A methionine near the end of the target chain sits in the middle of this site, flanked by aromatic and aliphatic side chains, with arginines around the rim. The target is the pyocin activator protein PrtN from Gammaproteobacteria, possibly a single domain of it, and the binder is a 117-residue nanobody. All structures and binding outcomes here come from computation, not measurement.

Target sequence: MSAESSNAIDSEIPLGRLASIRARYGELLDLEQLADFYRYPSVHAVRKAHQRGTLPVKLHRFPRKTGFYAKAEDVAKSVDDMIDV

Starting nanobody: DVQLVESGGGVVQPGGSLRLSCVASGYSLSGAVMGWYRQAPGKEREKVAHIDPFNETSYADSAKGRFTISRDESKNTVYLQMNSLRPEDTAAYYCRAFEFSRGSEYWGQGTLVTVSS

Computed backbone of the complex, before any changes:
Amino acid sequence: MSAESSNAIDSEIPLGRLASIRARYGELLDLEQLADFYRYPSVHAVRKAHQRGTLPVKLHRFPRKTGFYAKAEDVAKSVDDMIDV
Amino acid sequence: DVQLVESGGGVVQPGGSLRLSCVASGYSLSGAVMGWYRQAPGKEREKVAHIDPFNETSYADSAKGRFTISRDESKNTVYLQMNSLRPEDTAAYYCRAFEFSRGSEYWGQGTLVTVSS
Repeated sequence: MSAESSNAIDSEIPLGRLASIRARYGELLDLEQLADFYRYPSVHAVRKAHQRGTLPVKLHRFPRKTGFYAKAEDVAKSVDDMIDV
Repeated sequence: DVQLVESGGGVVQPGGSLRLSCVASGYSLSGAVMGWYRQAPGKEREKVAHIDPFNETSYADSAKGRFTISRDESKNTVYLQMNSLRPEDTAAYYCRAFEFSRGSEYWGQGTLVTVSS
């Protein structure tokens, strides 16, 4: 079911990877959004990847925000880095 | 058992076209970053084109405007349409799948593309 997609853009102008991530999630991704992007099965799996040092992005805590976040620019870079083997 | 099998390579004249296919078995492409790499004799392997699970694509400078990567999840297949081929495109072309959540990486055995008059 995809009837309520909110990321529709002018069909003639493709998004770039960072712009697509920002449009979908914003500037910061929480653990649930990281699970969605990287296709982890759960937030728990994201935490385990972080503990093992296998999560491809650094997590941050920000003042006045609860929990951990990754920067959209780092998420985009993680994909680009894996492509540049 | 996971396998990526490339096909569609061959011999073509400069200016010609080929469409490469990469069929995955034992592995779903839905969560993977898929890509094509190539290696000419005596040269380092280089990236060609990539597509992520959200269909965002990227291309090496040498491929932009001539090559198009696409995927068909219903057939568990990734394609590389190669147009306006040049002798310098002669190489073995390899399909690669990488999935972050599993840390898995798979390579196909390659398909040969020869562009010559």

Residues are numbered sequentially along each chain, without an antibody numbering scheme. Edits always refer to the binder, and each step is made on the baseline, the best design up to that point.

## Step 1: F54I, S58T, S101A

In CDR2, Phe54 rests against target Arg24 and Phe37, while Ser58 grazes target Arg17 and Ile83. In CDR3, Ser101 touches target Tyr40 and hydrogen-bonds to the Arg39 backbone.

Predicted binding by the triple variant surpasses that of the starting design, making it the baseline. Ile54 adds target Ser20 and Ile21 to its contacts, Thr58 hydrogen-bonds to Arg17, and Ala101 keeps only Tyr40. The branched isoleucine may fit the helix surface better, but no edit is isolated.

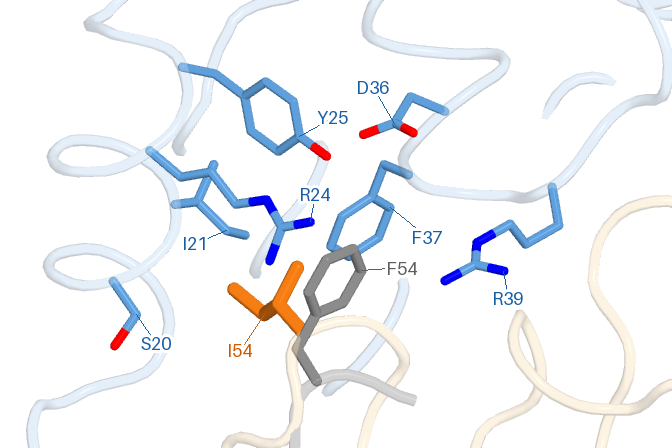
F54I beside target Ser20, Ile21, Arg24 and Phe37, with the old side chain gray, the new one orange and target residues blue. Only one of the repeated predictions is pictured each time, with dashes for its possible hydrogen bonds; the text counts only contacts that most of the models share.

## Step 2: R96I

Arg96 in CDR3 hydrogen-bonds to the backbone of target Met82.

The computed effect of R96I is strongly unfavorable for binding, so Arg96 stays. Isoleucine makes no stable contact with the target. It is shorter and has no side-chain donor, which probably costs an anchor near the end of the target's helix.

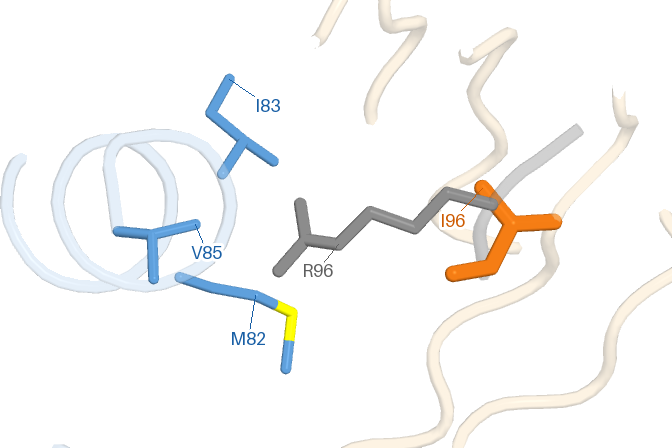
R96I with target Met82, Ile83 and Val85.

## Step 3: G31N

Gly31 in CDR1 only brushes target Tyr38 and Arg39.

In the G31N variant, the binder's modelled hold on the target is stronger, and the edit joins the baseline. Asn31 lies against target Arg39, as binder Pro53 now does, although Ser30 loses a hydrogen bond to it. A modest polar side chain plausibly fills space that glycine leaves empty.

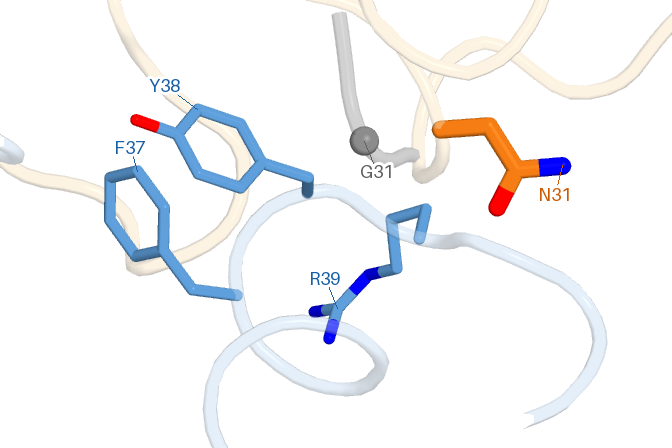
G31N with target Phe37, Tyr38 and Arg39.

## Step 4: F100I, A101K

Phe100 in CDR3 sits among target Tyr38, Pro56, Ser78, Val79 and Met82. Its neighbor Ala101 touches target Tyr40.

Predicted binding by this variant trails that of the baseline, and neither edit is kept. Ile100 picks up Tyr40 but loses Ser78 and Val79, while Lys101 leaves Tyr40 and only skims target Thr54. Isoleucine may be too short for the pocket, though the lysine could share responsibility.

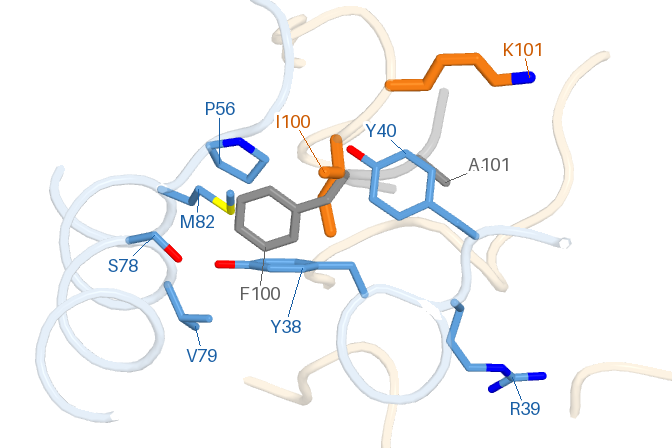
F100I and A101K with target Tyr38, Tyr40, Pro56, Ser78, Val79 and Met82.

## Step 5: F100Y

This edit adds a hydroxyl to Phe100, whose ring occupies the largely nonpolar pocket between target Tyr38 and Met82.

The modelled effect is unfavorable for binding, and Phe100 remains. Tyrosine keeps most of the ring's contacts and hydrogen-bonds to the target Ser78 backbone. That bond may not repay the cost of burying a polar group.

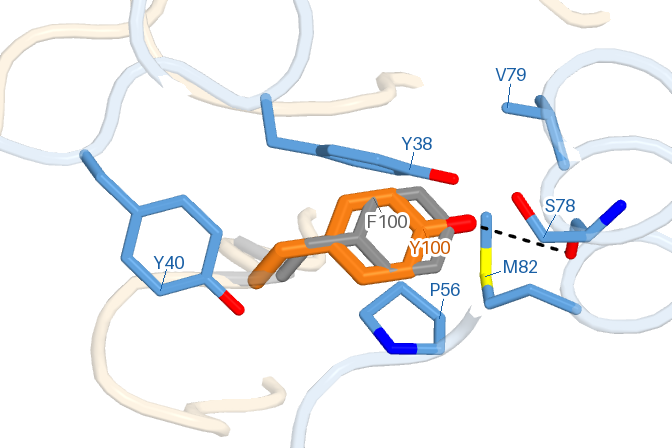
F100Y with target Tyr38, Pro56, Ser78, Val79 and Met82.

## Step 6: D52E, F98L

Asp52 in CDR2 forms a salt bridge with target Arg17, and Phe98 in CDR3 leans on target Met82.

The binder's predicted hold is much weaker, so both edits are dropped. The variant cannot be placed reliably on the target, leaving no contacts to interpret. Both substitutions preserve general chemistry, which suggests that length or shape matters at one position at least.

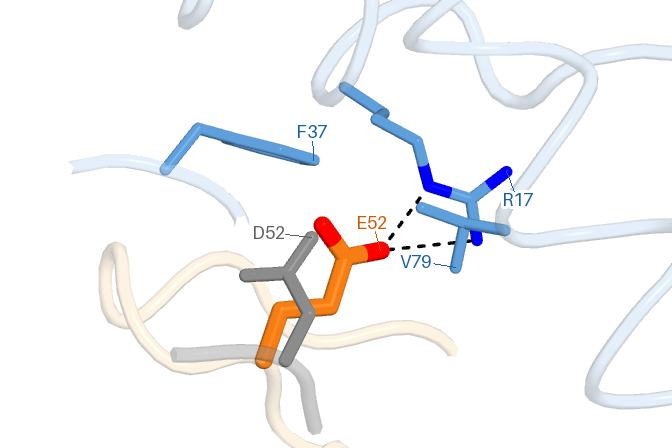
D52E with target Arg17, Phe37 and Val79.

## Step 7: N31W

Asn31 lies alongside target Arg39.

Computed binding by the N31W variant falls short of the baseline, which keeps Asn31. Tryptophan touches the same arginine and gains no other partner. The contacts do not explain the loss, although the large ring may be awkward to accommodate.

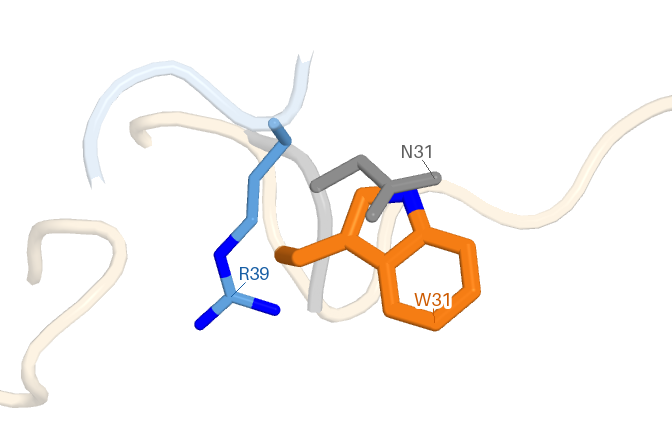
N31W with target Arg39.

## Step 8: E56R

Glu56 in CDR2 touches target Gly16 and Arg17 and hydrogen-bonds to Ser20.

The predicted effect of E56R is very unfavorable, and the edit is discarded. Arg56 still bonds to Ser20 but loses Gly16 and Arg17. Repulsion between the new positive charge and target Arg17 is a likely cause.

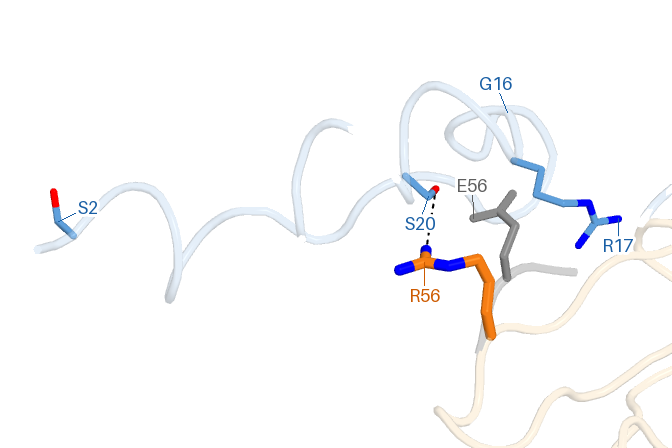
E56R with target Gly16, Arg17 and Ser20.

## Step 9: S30T, A101M

Ser30 in CDR1 makes marginal contact with target Arg39, and Ala101 rests on target Tyr40.

In this variant, the modelled hold is far weaker, and the baseline is unchanged. Thr30 bonds to Arg39 through its backbone and Met101 reaches target Pro41 as well as Tyr40, while binder Val33 loses target Met82. These contacts do not readily account for so large a drop or assign it to either edit.

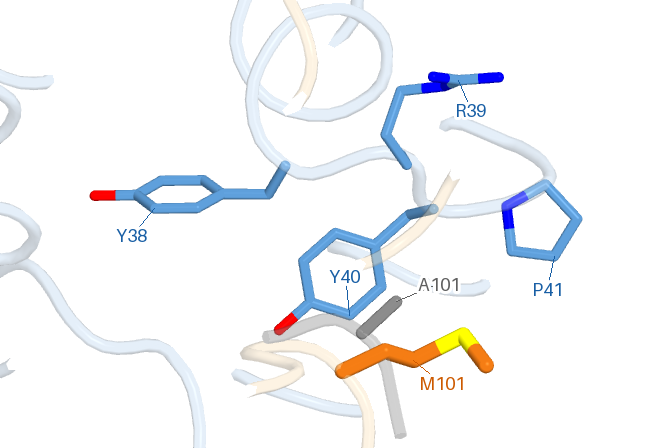
A101M with target Tyr38, Arg39, Tyr40 and Pro41.

## Step 10: T58I, F100Y

Thr58 hydrogen-bonds to target Arg17, and Phe100 fills the pocket beside target Met82.

Predicted binding lags far behind the baseline, and the pair is rejected. No dependable pose emerges. Since F100Y alone costs less, losing the Thr58 hydroxyl may add to the damage, though T58I is not tested separately.

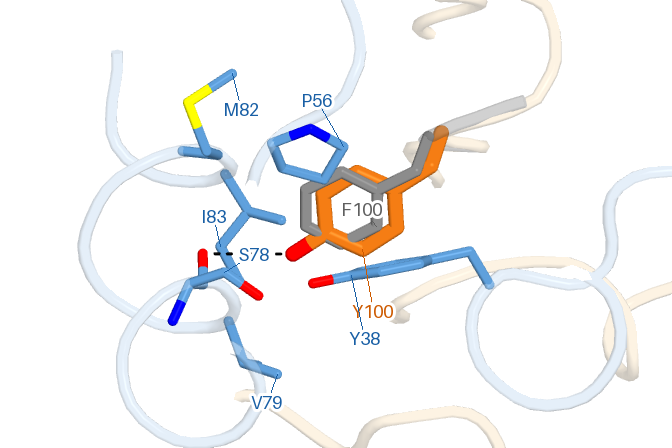
F100Y with target Tyr38, Pro56, Ser78, Val79 and Met82.

## Step 11: F98L

The Phe98 ring lies against target Met82.

The computed effect of F98L is strongly unfavorable, so Phe98 stays. Leucine still touches Met82, but binder Val33, Phe100 and Ala101 lose target Met82, Ser78 and Tyr40, respectively. A new salt bridge from binder Glu73 to target Arg39 does not compensate. The ring probably helps seat the surrounding loops, and its removal could be enough to explain step 6.

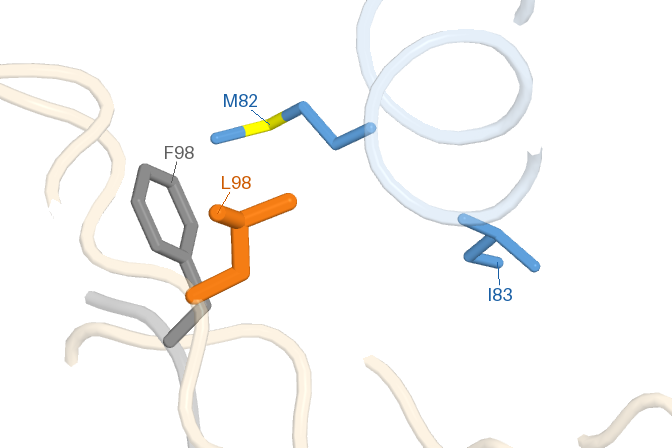
F98L with target Met82 and Ile83.

## Step 12: H50F, D52F

In CDR2, His50 touches target Ile83, and Asp52 pairs with target Arg17.

The binder's predicted hold is essentially unchanged, and the baseline keeps its residues. Phe50 retains Ile83, while Phe52 lies against Arg17 and target Val79. New nonpolar contact may offset the missing salt bridge, which appears dispensable in this combination.

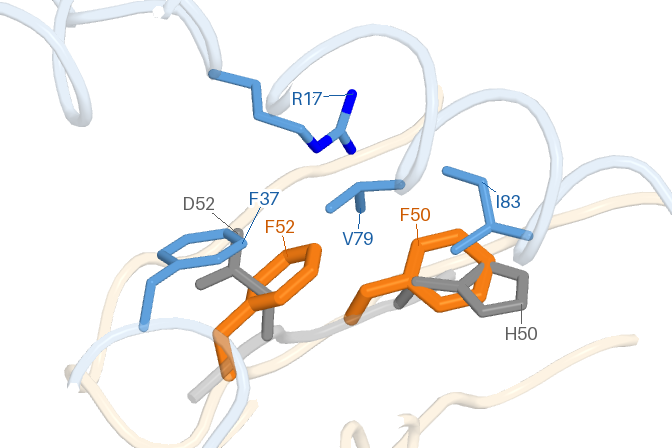
H50F and D52F with target Arg17, Phe37, Val79 and Ile83.

## Step 13: F98R, F100G

Phe98 and Phe100 both contact target Met82, with Phe100 also reaching Tyr38, Pro56, Ser78 and Val79.

Modelled binding by this variant falls far below the baseline, and neither edit is carried forward. Its position on the target is uncertain. Trading one ring for a charge and deleting the other presumably strips away the hydrophobic center of the interface.

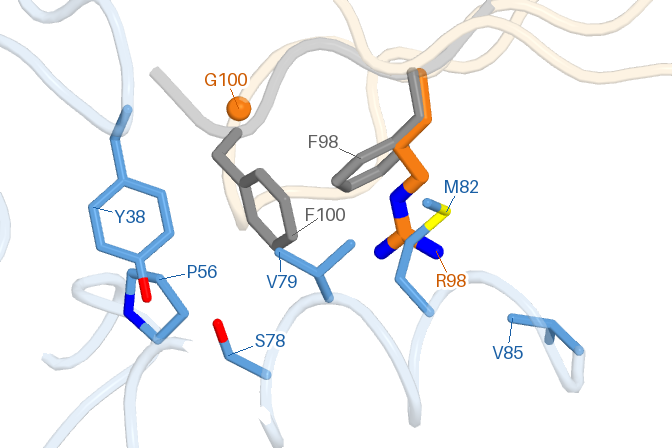
F98R and F100G laid onto the baseline's pose, with target Tyr38, Pro56, Val79 and Met82.

## Step 14: S30V

Ser30 sits at the edge of the interface, just brushing target Arg39.

The predicted effect of S30V is unfavorable, and serine is retained. Valine has no lasting target contact, so the interface says little about the cause. Like threonine in step 9, it branches close to the backbone, which might not suit this part of CDR1.

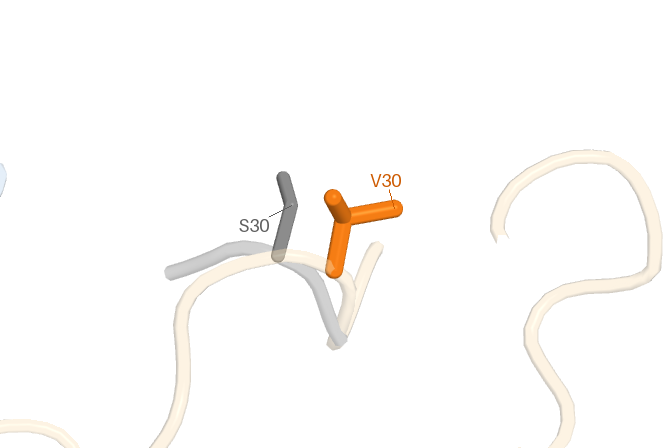
S30V, with no target residue close enough to be drawn.

## Step 15: P53M, E56V

Pro53 in CDR2 touches target Arg39 and bonds to it through the backbone. Glu56 contacts target Gly16 and Arg17 and hydrogen-bonds to Ser20.

In this variant, the computed hold is stronger, and both edits enter the baseline. Met53 preserves the Arg39 interactions and reaches target Phe37, while Val56 touches only Arg17. Added nonpolar contact may explain the gain, though the two contributions cannot be separated. Position 56 evidently does not need a negative charge in this setting.

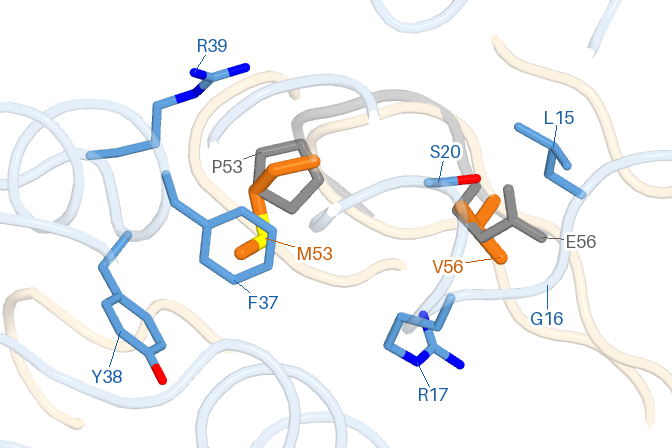
P53M and E56V with target Gly16, Arg17, Ser20, Phe37 and Arg39.

## Step 16: D52E, I54P, V56T

Asp52 and Val56 both engage target Arg17, while Ile54 covers target Ser20, Ile21, Arg24 and Phe37.

Predicted binding trails the baseline by a wide margin, and all three edits are dropped. Glu52 keeps the salt bridge and Thr56 still touches Arg17, but Pro54 only grazes Arg24 and Arg39. Binder Lys47 also loses its salt bridge to target Asp84, and Met53 its backbone bond to Arg39. Proline may both vacate the helix surface and distort CDR2, although its effect is not isolated.

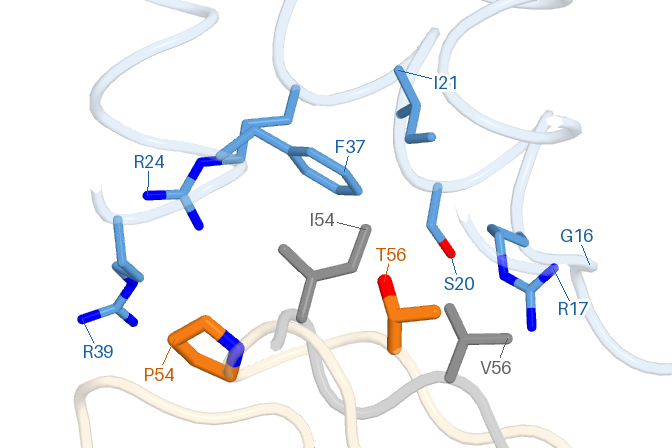
I54P and V56T with target Arg17, Ser20, Ile21, Arg24, Phe37 and Arg39.

## What the predictions favor

The best design comes from step 15 and carries G31N, P53M, F54I, E56V, S58T and S101A. It is predicted to bind far better than the starting design, with a confidently modelled interface.

Final nanobody: DVQLVESGGGVVQPGGSLRLSCVASGYSLSNAVMGWYRQAPGKEREKVAHIDMINVTTYADSAKGRFTISRDESKNTVYLQMNSLRPEDTAAYYCRAFEFARGSEYWGQGTLVTVSS

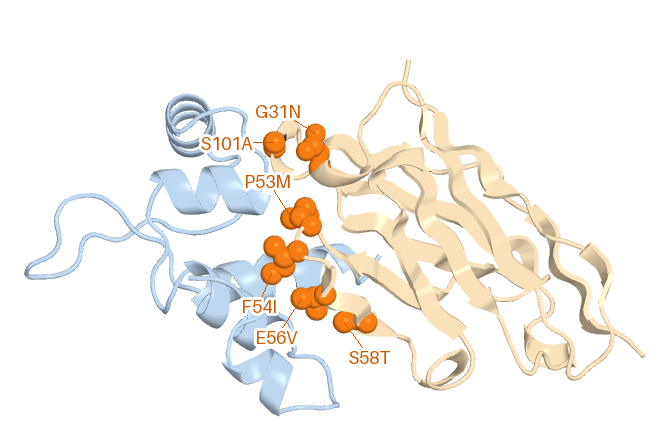
The final complex, with the target pale blue, the binder pale orange and side chains that differ from the start as orange spheres.

The predictions favor two phenylalanines around target Met82: binder Phe98 against the methionine, and Phe100 in the pocket it forms with Tyr38, Pro56, Ser78 and Val79. Nearby, binder Arg96 supplies a long hydrogen-bond donor to the Met82 backbone. Framework Tyr37 and Lys47 accompany these contacts by engaging target Ile83 and Asp84, but neither is varied.

In CDR2, the favored designs place nonpolar side chains at 53, 54 and 56, against target Arg17, Ile21, Arg24 and Phe37, though these arrive in combinations. Position 52 accepts aspartate, or phenylalanine together with Phe50. Around target Arg39 and Tyr40, compact binder residues fare best: Ser30, Asn31 and Ala101.

The predictions argue against removing either CDR3 phenylalanine ring, adding a hydroxyl at 100, replacing Arg96 with isoleucine, placing positive charge at 56, and using tryptophan at 31 or valine at 30. Proline at 54 and long side chains at 101 are also suspect, on evidence from combined edits only.